Changes to a minibinder against 2-C-methyl-D-erythritol 2,4-cyclodiphosphate synthase

The target was bacterial 2-C-methyl-D-erythritol 2,4-cyclodiphosphate synthase.

Target sequence: MIRIGQGIDIHPFDDSRPLILAGVRISDRGGLGGHSDADAVLHALTDALLGAAGAGDIGQYFPSSDARWKNAESSRFVAEARRVVEEMSAEISNIDITILAEKPKLAPFREAMQAKIATMLDLPAGHVNVKATTTDHLGFIGRGEGICAMVVVLIEIGGESERSPVEGVL

Starting minibinder: QDLFDYDGYLFYDQEAQEIMADLSYDFYKAWLEENGIDEDDFDDEDLREFREALAAAIADEYDRRHR

Structure prediction before any mutation:
């Protein structure tokens, strides 16, 4: 059974923090404000995985009011969402990521982001795709007020996929 | 050299992927400064050259760790 999940996350800039996207340091300053290390990509990925599982959203698992998550690495949220997906006997098929940002340029880091997420989820790097675009100076993204990340995941619920044709029928 | 070729072992190796993630920012800053490139003027040819230089740097660091 195939399931789809989607996450969308938006963070304002906070010049006092490093910019971390997909677990990759992009800049020493000009980062994002908010919950945890404010990795908008990993937050959106967490939501996408939970959404595919029908298990709610990041706010239900990691409330912003909880001091335990202040400055926490967002990879911890991804790890929990992965555990939820695995409890369903589901496997992650592929991940498609869109980042809306006026600045900085993200093209130099695209492959590093893909590799980092693939490593977190034990996927081939080719199963993770990262795209970045501006909004042509339109709206709050184009005014340089923050960054938006959008993630779509596909999971497959096989349950008993461990039964190999070799083991069962050959 | 295409660092991100799926046939290359560096792309599938977890340690090589970690080196790529950790090294890429510091290498990018140094590369821009060394080549006199303004980040706002960074174009597709610059990206291609940067990726080739980064691939060589990752390979060198990987080999250093595995001596």
């Amino acid at each position: 059974m195939i399931r789809i999940g989607q996450g969308i996350d938006i963070h304002p800039f906070d010049d006092s923090r490093p910019l971390i996207l997909a677990g990759v340091r992009i800049s020493d300053r000009g980062g994002l404000g908010g919950h945890s290390d404010a990795d908008a990509v990993l937050h959106a990925l967490t939501d996408a995985l939970l959404g595919a599982a029908g298990a709610g959203d990041i706010g239900q698992y990691f409330p912003s009011s909880d001091a335990r998550w202040k400055n926490a690495e967002s990879s911890r949220f991804v790890a929990e969402a992965r555990r939820v997906v695995e409890e369903m006997s589901a496997e992650i098929s592929n991940i498609d990521i869109t980042i809306l940002a006026e600045k900085p340029k993200l093209a130099p880091f695209r492959e590093a982001m893909q590799a980092k997420i693939a490593t977190m989820l034990d996927l081939p790097a080719g199963h993770v795709n990262v795209k970045a675009t501006t909004t042509d100076h339109l709206g709050f993204i184009g005014r340089g007020e923050g960054i938006c990340a959008m993630v779509v995941v596909l999971i497959e619920i096989g349950g008993e996929s461990e039964r190999s044709p070799v083991e069962g029928v050959l | 050299q295409d660092l991100f070729d799926y046939d290359g072992y560096l792309f599938y190796d977890q340690e090589a992927q970690e080196i790529m993630a950790d090294l890429s920012y510091d290498f990018y800053k140094a590369w821009l400064e060394e080549n006199g490139i303004d980040e706002d003027d960074f174009d597709d040819e610059d990206l291609r050259e940067f990726r080739e230089a980064l691939a060589a740097a990752i390979a060198d660091e990987y080999d250093r760790r595995h001596r």

Every structure described here, and every gain or loss, was a computed estimate rather than a measurement.

Mutant 1. Y6L+A21P+D40S+F50G scored below the starting design, which remained the current lead. Binder Ala21 had rested against target Lys116, Asp40 had paired with target Lys103, and Phe50 had covered target Pro108, while Tyr6 had no steady partner. The mutant could not be placed reliably on the target. Proline probably distorted the binder's second helix, and the changes also removed a charge and an aromatic ring, so no single cause could be assigned.

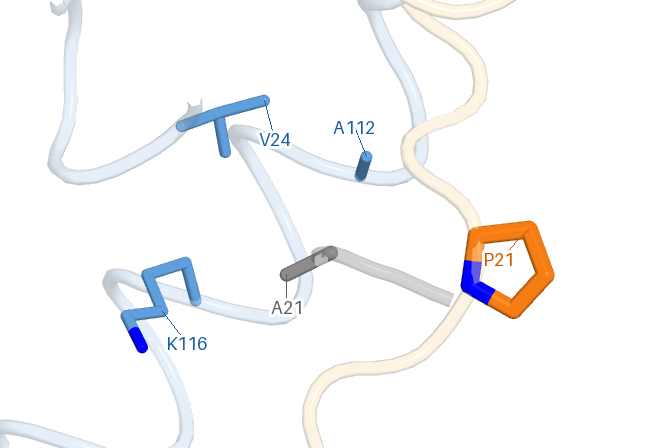
A21P laid onto the earlier design's pose, with the old side chain gray, the new one orange, and target Val24, Ala112 and Lys116 blue. In every panel, a dashed line is a polar contact in that particular model; a bond that most other predictions lack is treated as absent in the text.

Mutant 2. L47I+F50L also scored below the current lead. In the binder's third helix, Leu47 had lain against target Ala107 and Phe50 against target Pro108. Both replacements were hydrophobic, yet no dependable binding mode emerged. That suggested a need for shape as well as greasiness, since isoleucine branches closer to the backbone and leucine lacks the flat face that phenylalanine offers a proline.

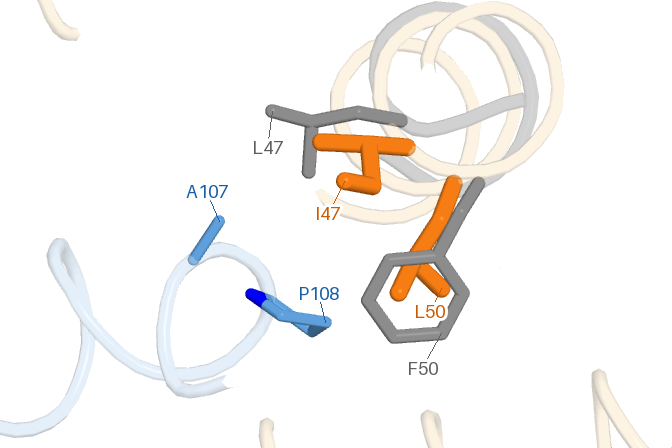
L47I+F50L beside target Ala107 and Pro108.

Mutant 3. Q17M+Y25F+W31F scored above the current lead and replaced it. Binder Met17 gave up the glutamine's hydrogen bond to target Thr119 but kept target Ala115 and reached Ala125, while binder Glu18 settled against that threonine. Binder Phe25 stayed on the target stretch from Arg25 to Asp28, without the tyrosine's hydrogen bonds to Asp28 or its contact with Phe109. Binder position 31 had no steady contact either way. The hydrogen bonds appeared dispensable, and methionine plausibly suited the two alanines better than an amide.

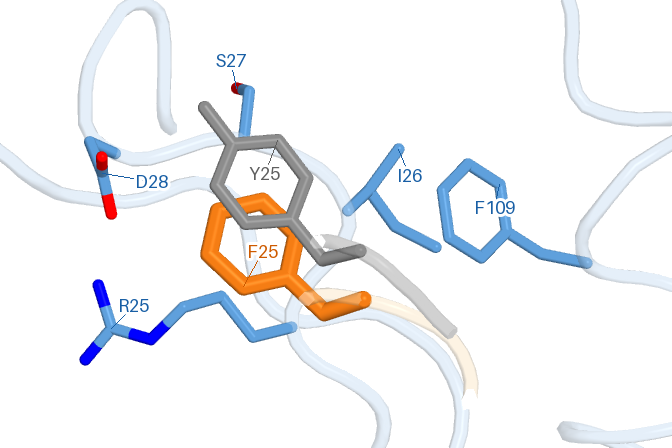
Y25F with target Arg25, Ile26, Ser27, Asp28 and Phe109.

Mutant 4. With Y12V+F25W+F50Y, the design scored below the current lead. Binder Tyr12 had touched target Leu170, Phe25 had lain along target Arg25 to Asp28, and Phe50 had sat on target Pro108. The new arrangement was uncertain. Tryptophan may have been too bulky, or the added hydroxyl unwelcome near the proline, but losing the ring at binder position 12 could equally have mattered.

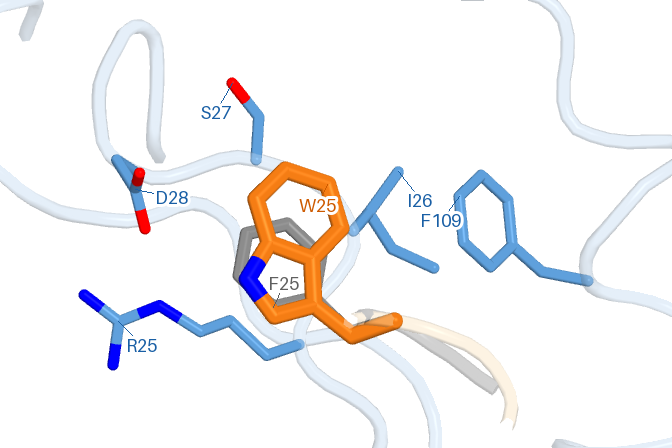
F25W with target Arg25 through Asp28 and Phe109.

Mutant 5. M17E+A21P+E39D scored far below the current lead, and no convincing complex was predicted. Glutamate put a charge where binder Met17 had met target Ala115 and Ala125, whose methyl groups cannot compensate for one. Proline, which cannot donate a backbone hydrogen bond, again entered the helix opposite target Lys116. Either seemed a likelier cause than shortening binder Glu39, a loop residue that had only grazed target Pro104 and Lys105.

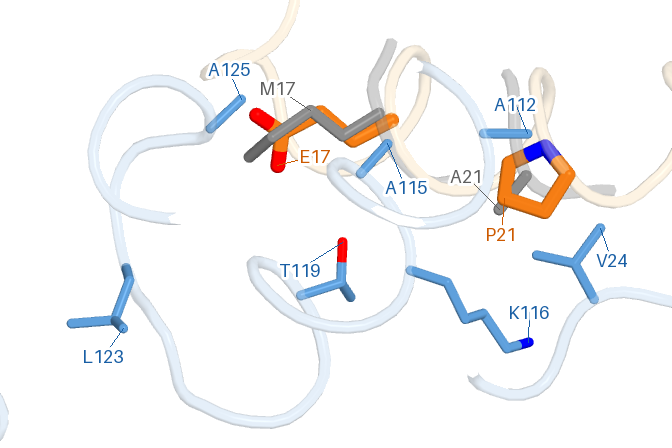
M17E+A21P among target residues including Ala115, Lys116, Thr119 and Ala125.

Mutant 6. The combination F4Y+F25Y+Y28S+R51H scored far below the current lead. Binder Tyr28 had covered target Pro108 and Phe109, while binder Phe4 and Arg51 had met target Glu111, the arginine through a salt bridge. The mutant's position was unresolved. Tyrosine at binder position 25 had already been accommodated in the starting design, so suspicion fell mainly on the ring lost at 28, perhaps compounded by the shorter, mostly neutral histidine at 51.

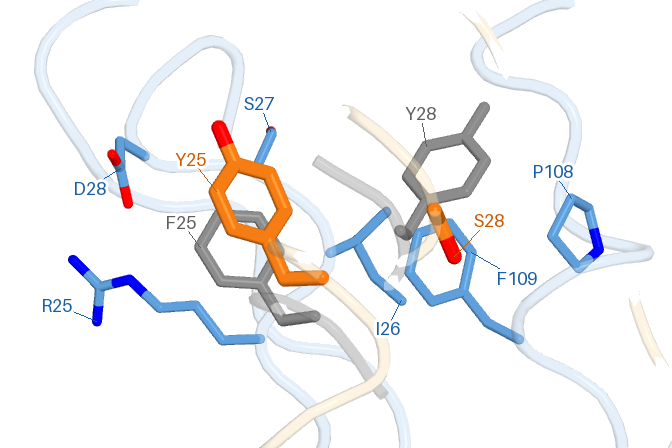
F25Y+Y28S with target Arg25 through Asp28, Pro108 and Phe109.

Mutant 7. Y12S+A21M+F50I likewise scored far below the current lead. It removed the binder rings that had met target Leu170 and Pro108, and put a long side chain where binder Ala21 had faced target Lys116. Methionine is comfortable in helices, so any harm there more likely came from crowding. Without a trustworthy model of the complex, that could not be distinguished from the loss of the rings.

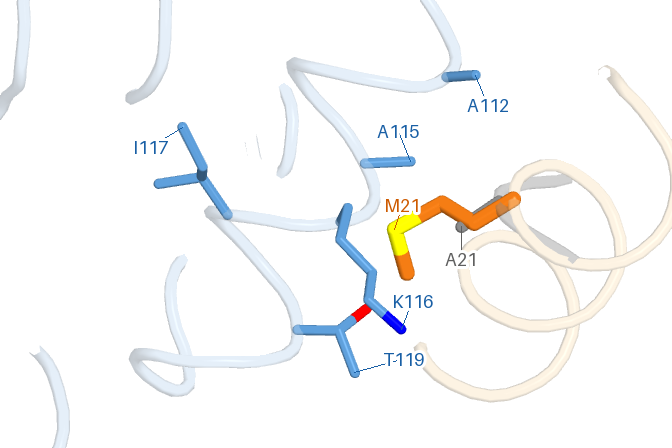
A21M laid onto the earlier design's pose, with target Ala112, Ala115, Lys116, Ile117 and Thr119.

Mutant 8. D2S+E39P scored above the current lead, and both changes were kept. Binder position 2 had no steady contact before or after. Binder Pro39 only brushed target Lys105, much as the glutamate had brushed target Pro104 and Lys105. The contacts did not explain the gain, although proline may have stiffened the loop between the second and third helices.

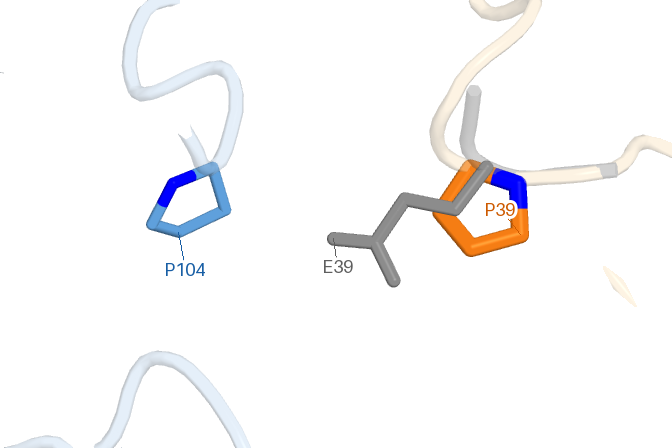
E39P near target Pro104.

Mutant 9. L3K+M20L+I58V became the current lead by scoring above its parent. Only binder position 20 engaged the target, and leucine met the same target residues as methionine had: Glu111, Ala112 and Ala115. A less flexible hydrophobic side chain may have fitted this helical surface at lower cost, but effects of Lys3 or Val58 on the binder itself were also possible.

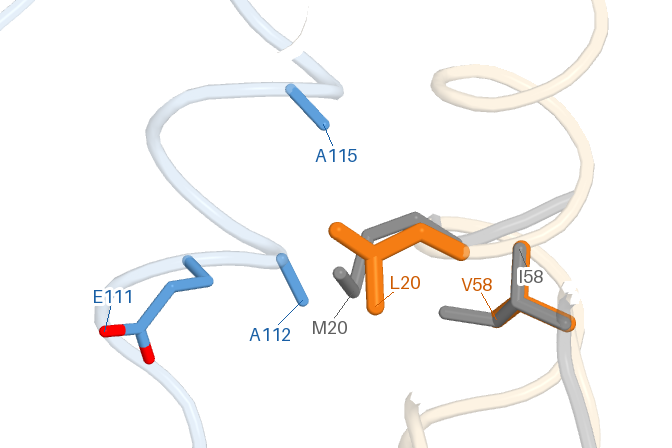
M20L+I58V with target Glu111, Ala112 and Ala115.

Mutant 10. The pair Y12G+E34A scored below the current lead. By this stage binder Tyr12 had no persistent target contact, nor did Glu34 or either replacement, so the interface offered no explanation. Glycine may have loosened the binder's first helix, or the tyrosine may have supported the fold, which would fit the earlier losses that included valine and serine there.

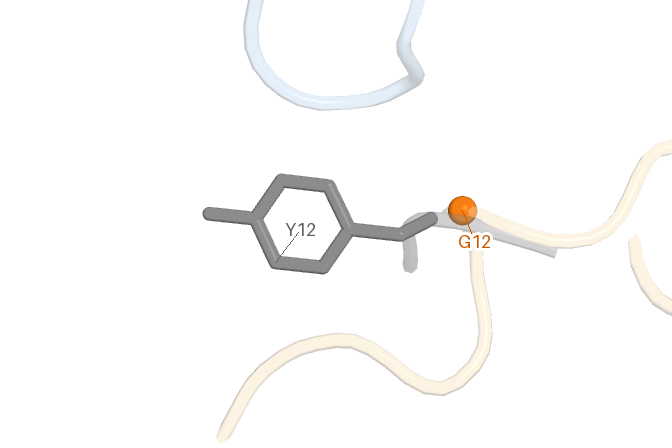
Y12G, with no target residue close enough to be drawn.

Mutant 11. L10F+P39K+F42N scored far below the current lead. Binder Asn42 kept the backbone hydrogen bond to target Lys105 but lost the phenylalanine's packing against target Pro108, a plausible source of the damage. Binder Lys39 brought a like charge near target Lys105 and removed the proline's restraint, while Phe10 lost the leucine's faint contact with target Ala125. A contact gained between binder Phe4 and target Glu111 did not compensate.

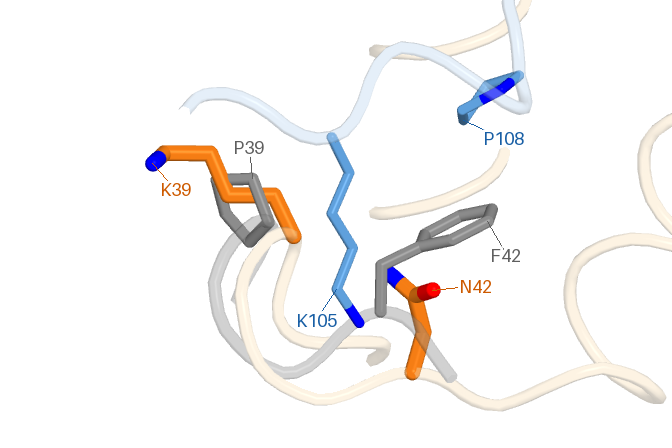
F42N+P39K beside target Lys105 and Pro108.

Mutant 12. Y28I+D40F also scored far below the current lead and could not be positioned with confidence. Isoleucine removed the binder ring that had spanned target Pro108 and Phe109, and its branched shape was probably a poor substitute. Phenylalanine replaced binder Asp40, whose charge had complemented the lightly contacted target Lys103 and Lys105. Either change could have been responsible.

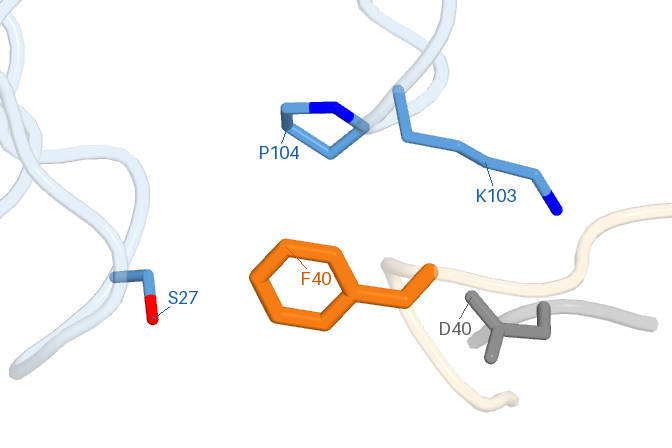
D40F with target Ser27, Lys103 and Pro104.

Mutant 13. With F25S+Y28M+F42W, the design scored far below the current lead. Three aromatic contacts were altered together: binder Phe25 on target Arg25 to Asp28, Tyr28 on target Pro108 and Phe109, and Phe42 on that same proline. No reliable placement remained. Serine presumably covered too little surface, methionine lacked a flat face, and tryptophan may have outgrown the available space.

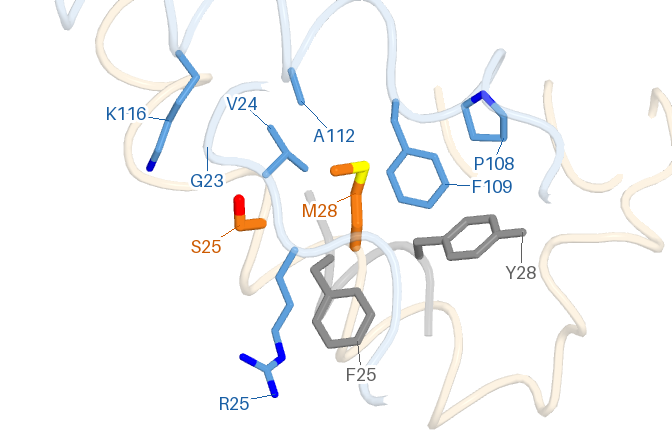
F25S+Y28M among target residues including Val24, Arg25, Pro108 and Phe109.

Mutant 14. A21L+F25N+F50N scored far below the current lead, with its binding geometry in doubt. Small polar amides replaced the binder rings that had covered target Arg25 to Asp28 and Pro108, probably sacrificing much of that packing. Leucine also added bulk opposite target Lys116. Every replacement of binder Ala21 had accompanied a loss, although always alongside other changes.

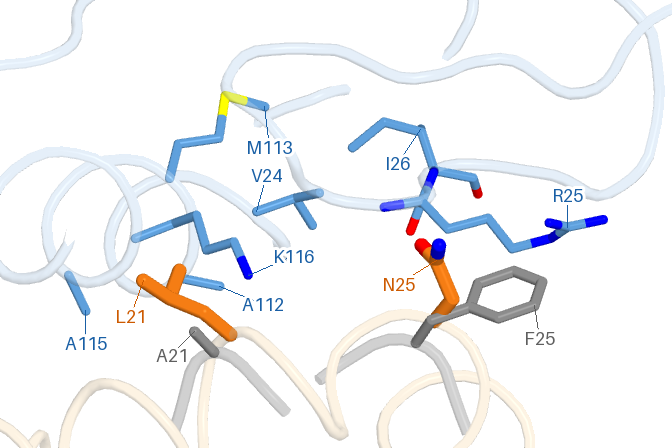
F25N+A21L laid onto the earlier design's pose, with target residues including Arg25, Ile26, Ala112 and Lys116.

Mutant 15. Y6H+D40N+L47Y scored below the current lead. Binder Tyr47 retained the leucine's contacts with target Ala107 and Pro108 and added a hydrogen bond to target Glu111. However, binder His6 lost the packing and hydrogen bond that Tyr6 had made with that glutamate, and Asn40 stayed near target Lys103 and Lys105 without a complementary charge. Those losses may have outweighed the new bond, or the larger ring may have carried its own cost.

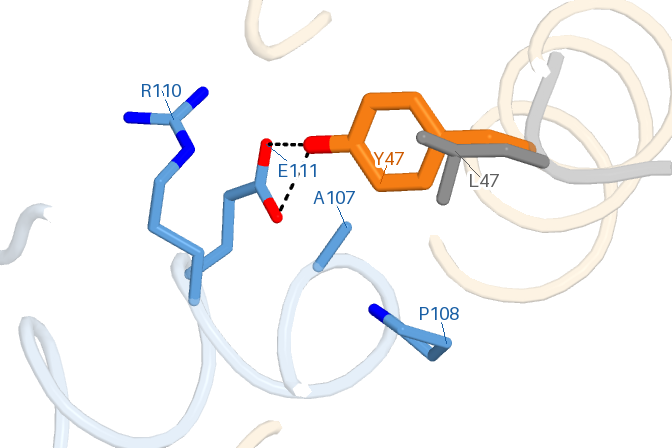
L47Y with target Ala107, Pro108, Arg110 and Glu111.

Mutant 16. L10I+L20Y+I37V+R51Q scored above the current lead and was carried forward. Binder Tyr20 met target Glu111 and Ala112 but no longer Ala115. Binder Phe11 now reached target Glu111 and Ala115, and binder Asp22 formed a salt bridge with target Lys116. Binder Gln51 gave up the salt bridge to target Glu111 but also removed a like charge near target Arg110. Binder Leu47 slipped off target Pro108, and neither Ile10 nor Val37 held a steady contact. Repacking against the target helix plausibly outweighed the losses, though no single change was isolated.

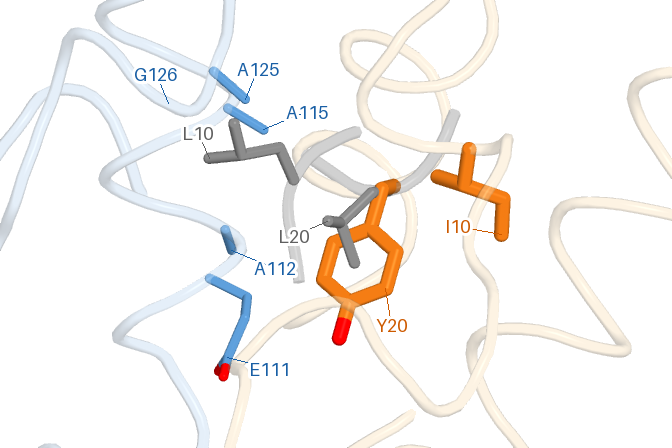
L20Y+L10I with target Glu111, Ala112, Ala115, Ala125 and Gly126.

Mutant 17. D7I+L23M+Q51R scored above the current lead, and all three changes were retained. Where glutamine had only skimmed target Glu111, the restored binder Arg51 lay against it and remade the salt bridge, apparently without the earlier close approach to target Arg110. Binder Ala21 also gained target Ala112. The charge pair was the most direct explanation, but binder Ile7 and Met23, which had no steady target contacts, could have helped through the fold.

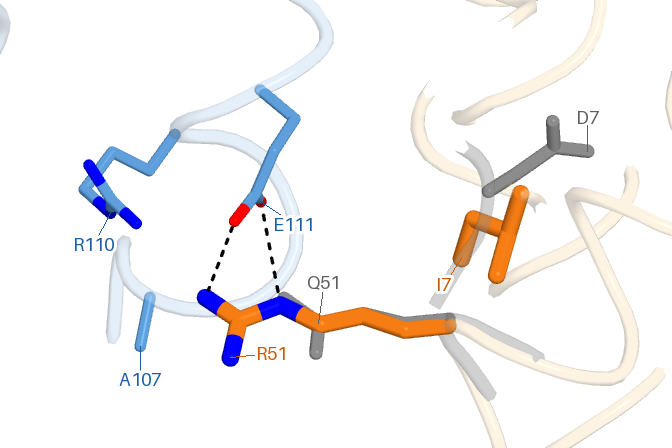
Q51R+D7I with target Ala107, Arg110 and Glu111.

Mutant 17 was the best design overall. It scored far above the start, had a confidently predicted interface, and carried D2S+L3K+D7I+L10I+Q17M+M20Y+L23M+Y25F+W31F+I37V+E39P+I58V.

Final sequence: QSKFDYIGYIFYDQEAMEIYADMSFDFYKAFLEENGVDPDDFDDEDLREFREALAAAVADEYDRRHR

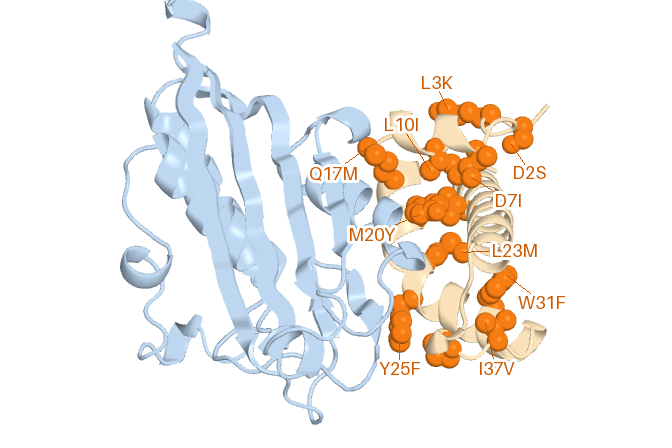
The whole final complex, with the target pale blue, the binder pale orange, and side chains that differ from the start as orange spheres.

The predictions favored aromatic packing around target Pro108 and Phe109. Binder Tyr28, Phe42 and Phe50 gathered on the proline, Leu47 covered target Ala107, and Phe25 linked target Phe109 to the stretch from Arg25 to Asp28 without needing a hydroxyl. Along target Glu111 to Ala125, they favored hydrophobic or aromatic side chains at binder positions 11, 17 and 20, with a small, helix-friendly alanine at 21. Complementary charges completed the modelled interface: binder Asp22 and Asp40 paired with target Lys116 and Lys103, and binder Lys29 and Arg51 with target Asp28 and Glu111.

The predictions disfavored mutants that removed or enlarged the central rings, put proline or bulk at binder position 21, charged position 17, neutralized Asp40 or replaced Tyr12. Because changes always came in groups, each preference remained an inference, best supported for keeping the rings at binder positions 25, 28 and 50 and the alanine at 21.